Biochemist: How does a small protein grip a surface that mixes greasy side chains, charges and exposed backbone? Our target is a repressor from Neisseriales.

Target sequence: MRTDQPLSTEQSPPAVEPTDEGPCPCVDTLGNPVNLQDFVFIPRYNLKASAGHGRCANGEKPIFSMAFRRYWIDNFLRIDPHDLSVISVKGDSMEGVLNDRDVILINHADNAPKDGLYVLRIDGDLVVKRLQRKPGGKIGIISANEAYVPYDIDLNDLPNDFAIVGRVVWFGRQL

Starting minibinder: MTLKELAEEVLAKKGIEDYELFEFEFDEDLEDEDERQLAVVLIPDDPDRFFNVEINKKNKEVSVIEFNPRLLQ

Structural biologist: It has to cover the grease while giving the polar groups partners. All structures and binding outcomes here are computed, not measured.

Biochemist: Take binder phenylalanine 26 to tyrosine, in a loop. Does it gain or lose affinity?

Structural biologist: It likely loses. Phe26 lies against target Val16, Glu17 and Pro18, whereas tyrosine moves to target Phe64, and a neighbouring backbone hydrogen bond to target Thr19 disappears. The hydroxyl may suit the original niche poorly. We keep the starting design.

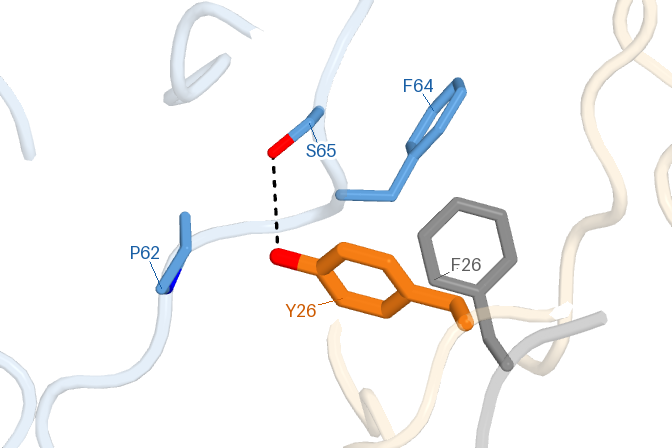
Phenylalanine 26 to tyrosine near target Phe64 and Ser65, with the old binder overlaid on the new pose, the old side chain gray, the new orange and target residues blue. Each close-up shows one of several predicted models, with close polar atoms joined by dashes; some don't hold up in repeat predictions, and the text doesn't count them.

Biochemist: Which way does binding move with glutamate 20 to threonine, in the first strand?

Structural biologist: No real change is predicted. Glutamate only grazes target Thr29, while threonine rests against target Asp28 and Leu30. A lost backbone bond to target Val27 may offset that, and the swap is not kept.

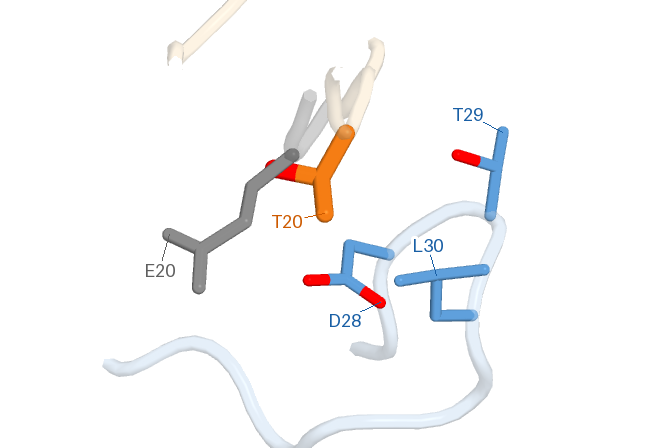
Glutamate 20 to threonine beside target Asp28, Thr29 and Leu30.

Biochemist: Is the interaction reinforced by phenylalanine 22 to valine with phenylalanine 50 to tyrosine, in the first and third strands?

Structural biologist: Yes, likely reinforced. Valine keeps target Asp28 and Val34 but lets go of Phe39. Tyrosine trades target Trp72 for Arg69 and hydrogen-bonds to its backbone, plausibly through the added hydroxyl. The pose shifts, and the binder's tail gains bonds to target Trp72 and Trp170. Neither swap can take sole credit, and both enter the current lead.

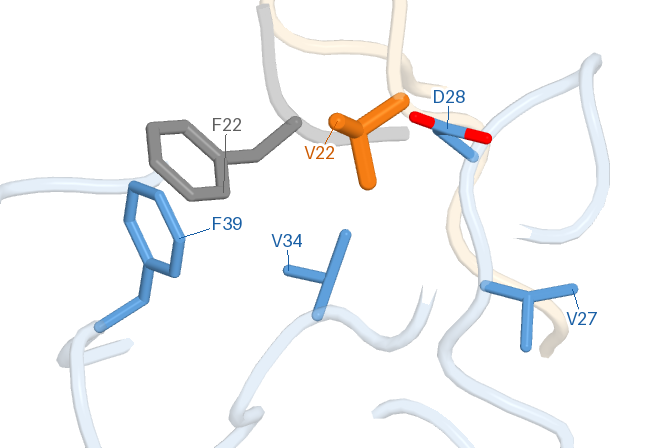
Phenylalanine 22 to valine near target Asp28, Val34 and Phe39.

Biochemist: What happens to affinity with glutamate 25 to valine and asparagine 68 to tyrosine, both in loops?

Structural biologist: It is expected to fall. Both positions keep their backbone bonds, to target Thr19 and Trp170 respectively, and valine adds target Gly22. Elsewhere, binder Leu71 leaves target Leu77, but the contacts offer no clear cause.

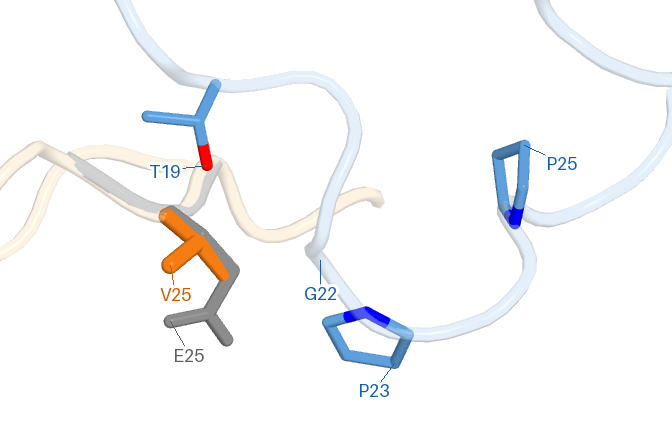
Glutamate 25 to valine near target Thr19 and Gly22.

Biochemist: And the direction for lysine 14 to serine, in the helix, with tyrosine 50 to glutamate?

Structural biologist: Sharply downward, by prediction. Serine still touches target Leu175, and glutamate even adds a salt bridge to target Arg69. However, the pose shifts and contacts with target Val16, Pro18 and Thr19 go. A charge may be a poor substitute for a ring beside target Phe68, though either swap could be responsible.

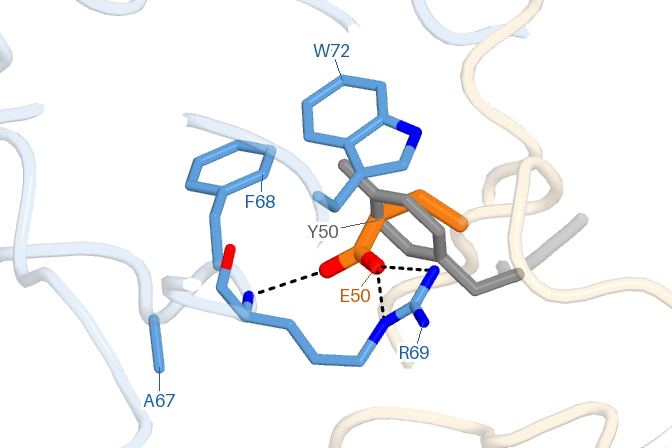
Tyrosine 50 to glutamate near target Phe68, Arg69 and Trp72, with the old binder overlaid on the new pose.

Biochemist: Does glutamate 66 to serine, in the fourth strand, strengthen the interaction?

Structural biologist: No, it likely undermines it. The backbone pairing with target Arg173 survives and serine touches target Leu175, but binder Asn68 loses its bond to target Trp170. Perhaps glutamate helps position the tail that follows.

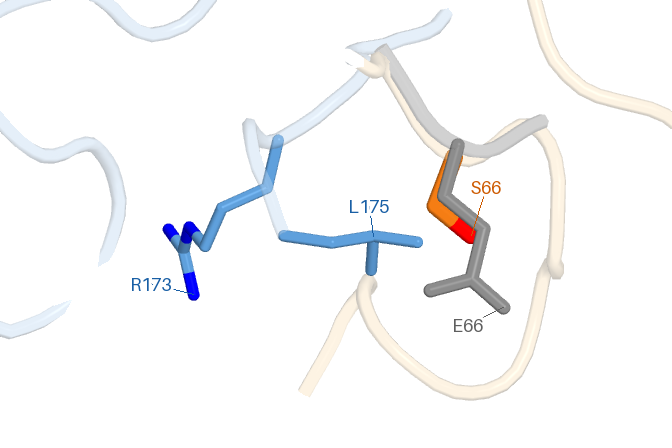
Glutamate 66 to serine beside target Arg173 and Leu175.

Biochemist: Gain or loss for serine 63 to glutamate, on the same strand?

Structural biologist: A likely gain. Serine hydrogen-bonds to target Gln174. Glutamate keeps that bond and reaches target Arg44 to form a salt bridge, so its length and negative charge probably both help. This becomes the current lead.

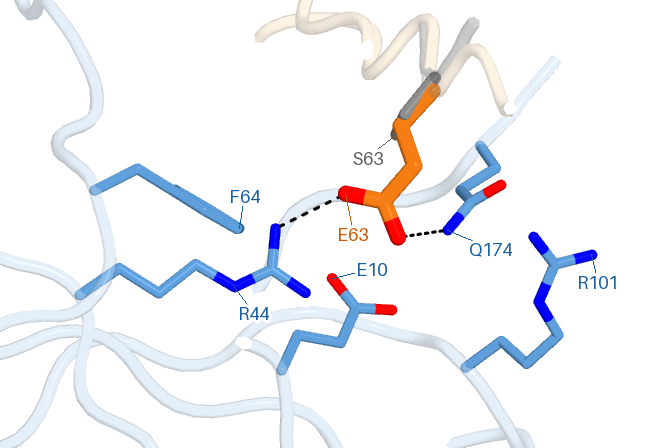
Serine 63 to glutamate near target Arg44 and Gln174.

Biochemist: Where does binding go with asparagine 68 to valine and leucine 72 to tyrosine, both in the tail?

Structural biologist: Down, in the model. Valine keeps the backbone bond to target Trp170 but loses asparagine's bond to target Phe171. Leucine lies along target Val168 through Phe171 and pairs with the Val169 backbone, whereas tyrosine finds no stable contact. The tail's end seems to come loose.

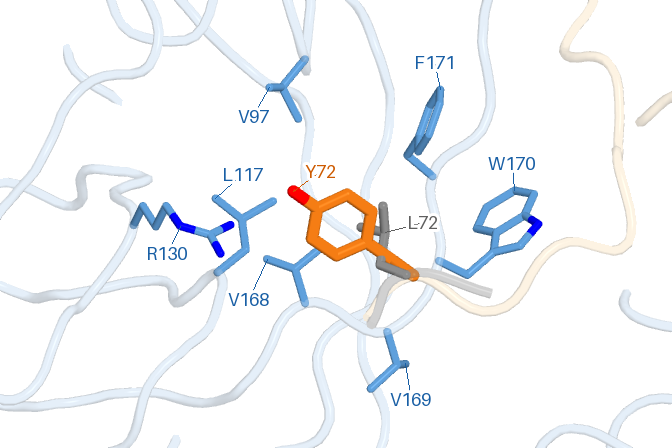
Leucine 72 to tyrosine near target Val168, Val169, Trp170 and Phe171.

Biochemist: Do glutamate 33 to methionine, in a loop, and isoleucine 65 to methionine, in the fourth strand, reinforce binding?

Structural biologist: No, it is likely much weakened. Position 33 newly touches target Val16 and Phe64. Position 65 keeps target Val103 but exchanges Met66 and Gly172 for Arg173 and Gln174, and the tail loses bonds. Branched isoleucine may fit this hydrophobic spot better than flexible methionine, though neither swap appears alone.

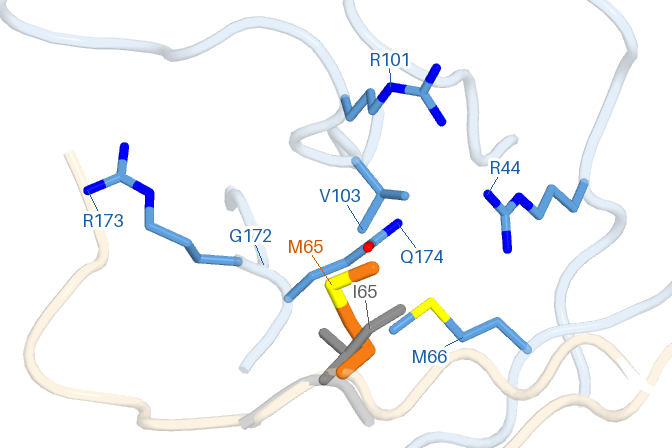
Isoleucine 65 to methionine among target Met66, Val103, Arg173 and Gln174.

Biochemist: How does affinity fare with lysine 14 to tyrosine and, in the tail, phenylalanine 67 to leucine?

Structural biologist: A large loss is predicted. Position 14 stays on target Leu175. Phe67 nestles among target Phe68, Trp72 and Trp170, while leucine gives up Trp72 and picks up Met66. That aromatic cluster plausibly prefers a ring, but the tyrosine may contribute too.

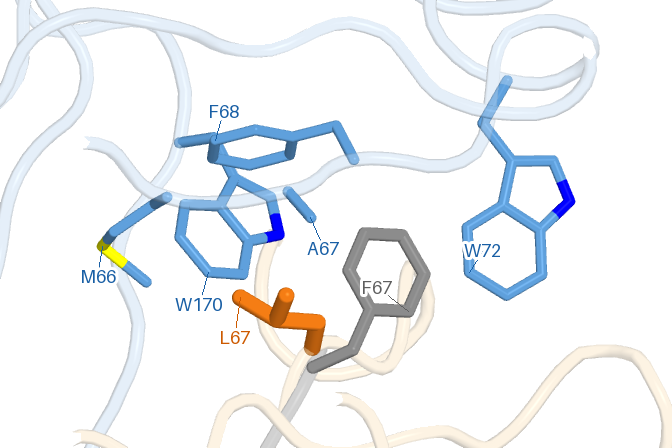
Phenylalanine 67 to leucine among target Phe68, Trp72 and Trp170.

Biochemist: Up or down for isoleucine 16 to leucine, in a loop, with leucine 71 to methionine, in the tail?

Structural biologist: Neither, by prediction. Position 16 loses a marginal touch on target Leu175. Methionine keeps target Trp72 and Leu77 and adds Phe76, while binder Asn68 loses contacts. The changes may cancel, and the current lead stays.

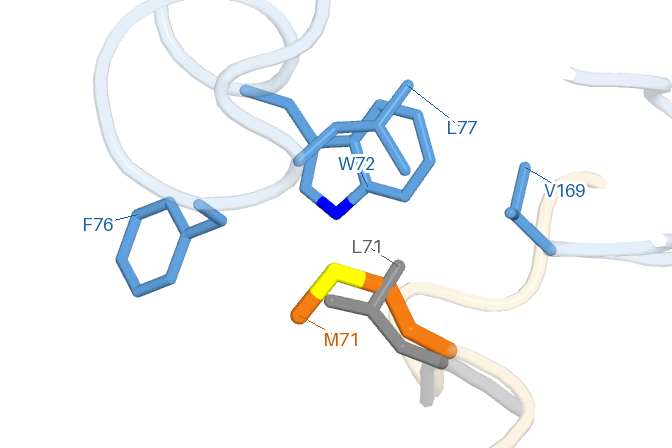
Leucine 71 to methionine against target Trp72, Phe76 and Leu77.

Biochemist: Is the interaction reinforced by phenylalanine 51 to tryptophan, in the third strand, with leucine 72 to serine?

Structural biologist: No, likely undermined. Either ring at 51 meets target Leu175, but serine loses leucine's hold on target Val168 through Phe171. Since the mutant with tyrosine there also lets go, I suspect the site wants a moderately sized nonpolar group.

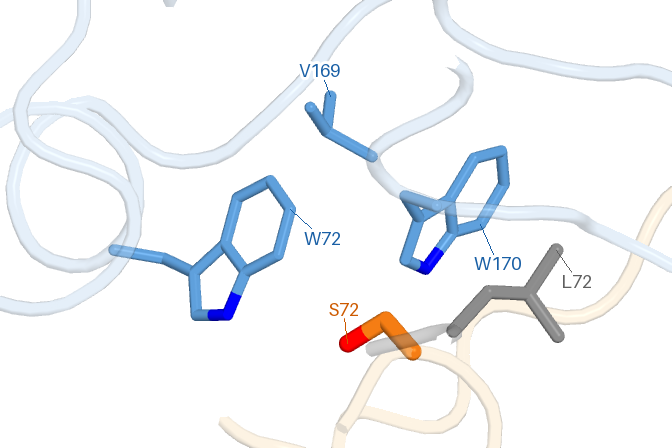
Leucine 72 to serine near target Val169 and Trp170, with the old binder overlaid on the new pose.

Biochemist: Gain or loss for lysine 4 to tyrosine, in the helix, with phenylalanine 67 to leucine?

Structural biologist: A likely loss. Neither residue at 4 holds the target, and leucine again abandons target Trp72. Two weaker mutants sharing this swap point toward the missing ring, although their different severity suggests the partner swaps matter.

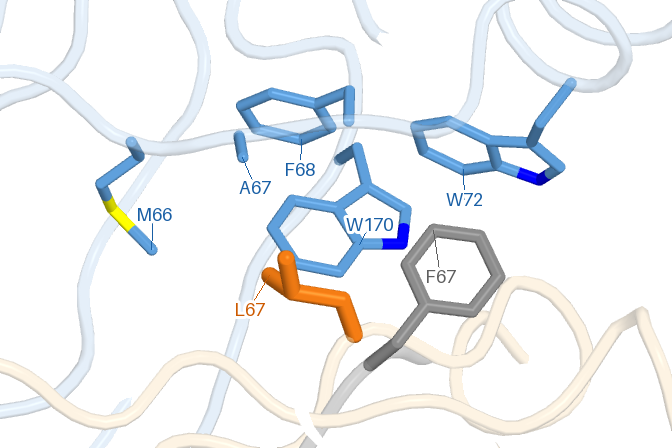
Phenylalanine 67 to leucine near target Met66, Phe68, Trp72 and Trp170.

Biochemist: Which direction for glutamate 20 to threonine with isoleucine 55 to methionine, in the third strand?

Structural biologist: Upward: predicted binding improves. Glutamate now sits close to target Asp28, a like charge. Threonine removes that repulsion, hydrogen-bonds to Asp28 and touches target Leu30. Position 55 stays off the interface. Threonine alone is neutral in the starting design, so the shifted pose or the methionine may matter. Both swaps join the current lead.

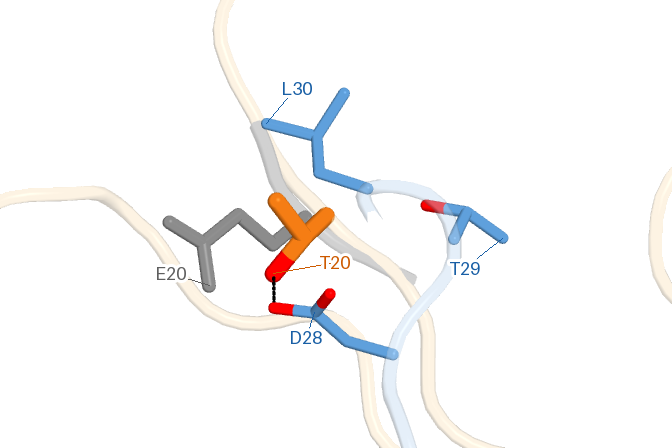
Glutamate 20 to threonine near target Asp28 and Leu30.

Biochemist: Do phenylalanine 67 to arginine and leucine 72 to phenylalanine strengthen the interaction?

Structural biologist: No, it is predicted to be far weaker, and the model cannot place the binder reliably, so the new contacts are unknown. A charge in the target's aromatic cluster and extra bulk by target Val169 are both plausible liabilities.

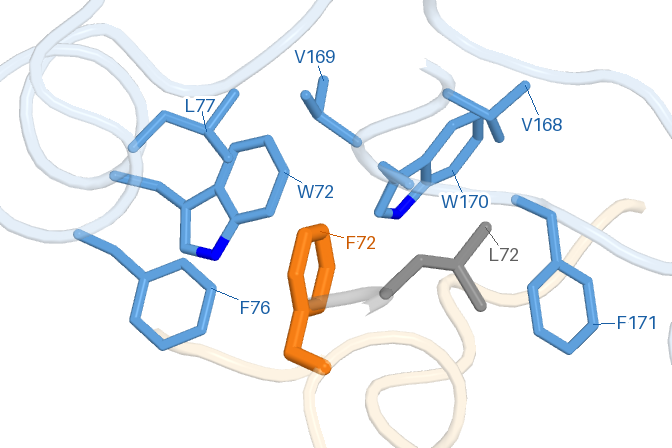
Leucine 72 to phenylalanine near target Val169, Trp170 and Phe171.

Biochemist: What of affinity with glutamate 54 to leucine, in the third strand, and phenylalanine 67 to valine?

Structural biologist: It likely drops. Leucine cannot keep glutamate's salt bridge to target Arg44 and settles on target Phe64. Valine retains target Phe68 and Trp170 but misses Trp72. Either loss could account for it.

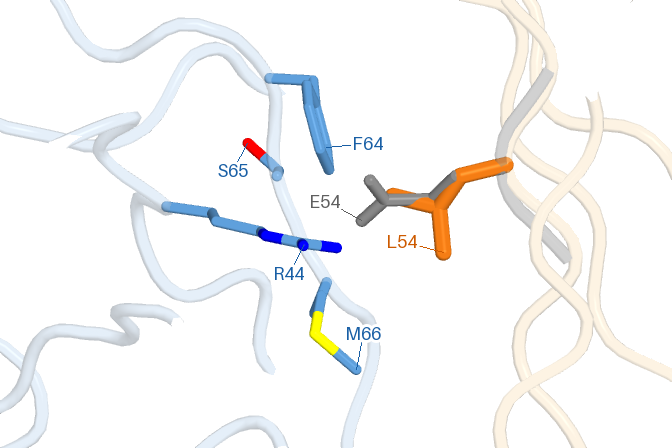
Glutamate 54 to leucine near target Arg44 and Phe64.

Biochemist: Which way for phenylalanine 24 to isoleucine, in the first strand, with phenylalanine 51 to tyrosine?

Structural biologist: No clear movement is predicted. Isoleucine keeps target Pro18 and Phe41 but loses Cys26, Leu36 and Phe39, while tyrosine stays on target Leu175. Binder Phe26 gains target Phe41 and Ser65, perhaps compensating. The current lead stands.

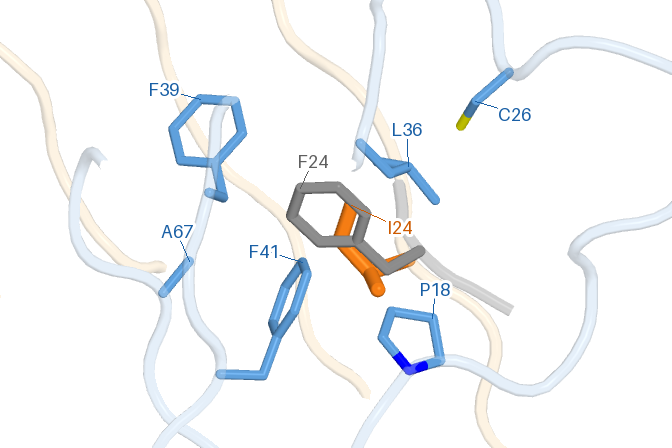
Phenylalanine 24 to isoleucine among target Pro18, Leu36, Phe39 and Phe41.

Biochemist: Is binding reinforced by phenylalanine 51 to valine with glutamate 54 to methionine?

Structural biologist: No, likely undermined. Valine still touches target Leu175, but methionine trades the bridge to target Arg44 for contact with Phe64 and Met66. Binder Glu66 also loses its backbone pairing with target Arg173. As with leucine at 54, added grease seems not to replace the charge, though valine may share the blame.

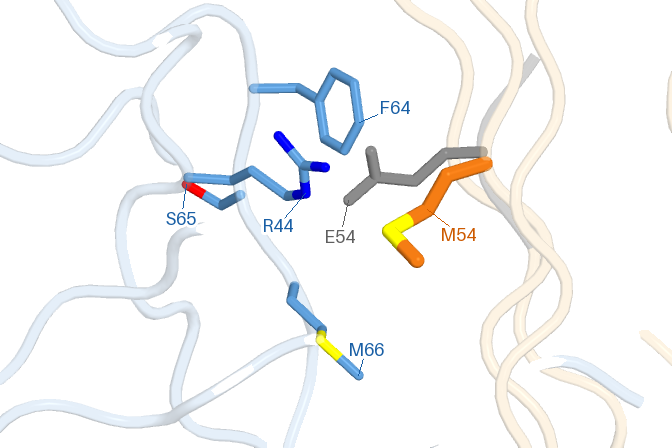
Glutamate 54 to methionine near target Arg44, Phe64 and Met66.

Biochemist: So which design is best overall?

Structural biologist: The one carrying Thr20, Val22, Tyr50, Met55 and Glu63. It has a confidently modelled interface and is predicted to bind far better than the start.

Final sequence: MTLKELAEEVLAKKGIEDYTLVEFEFDEDLEDEDERQLAVVLIPDDPDRYFNVEMNKKNKEVEVIEFNPRLLQ

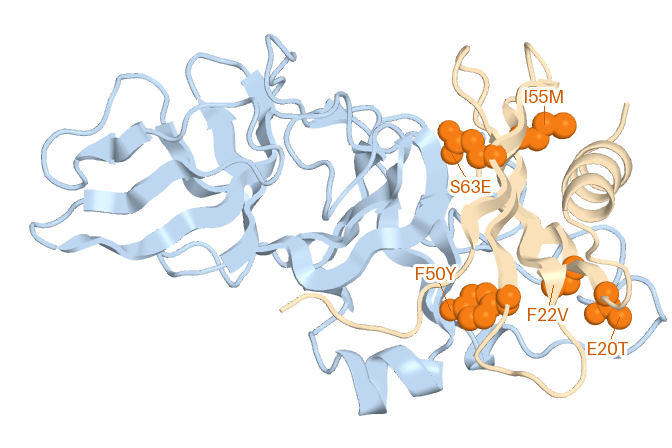
The whole final complex, with the target pale blue, the binder pale orange and side chains that differ from the start as orange spheres.

Biochemist: What does this target want from a binder?

Structural biologist: The predictions favor backbone pairing at both ends of the site: binder Leu21 and Glu25 with target Thr29 and Thr19, and binder Val64 and Glu66 with target Leu175 and Arg173. They also favor a nonpolar anchor made of branched Ile65 on target Val103, aromatic Phe67 among target Phe68, Trp72 and Trp170, and Leu72 beside target Val169, though that evidence comes from paired swaps.

For polar contacts, they favor binder glutamates at 54 and 63 facing target Arg44, neutral Thr20 beside target Asp28, and Tyr50 reaching the backbone of target Arg69. Binder positions 24 and 71 appear to tolerate other hydrophobic residues.

The predictions argue against tyrosine at 26 and serine at 66 and, less directly, against shrinking or charging 67, replacing Leu72 or removing the acid at 54. An added contact, even a salt bridge, may be worth little if the backbone pairing or the tail's grip is lost with it.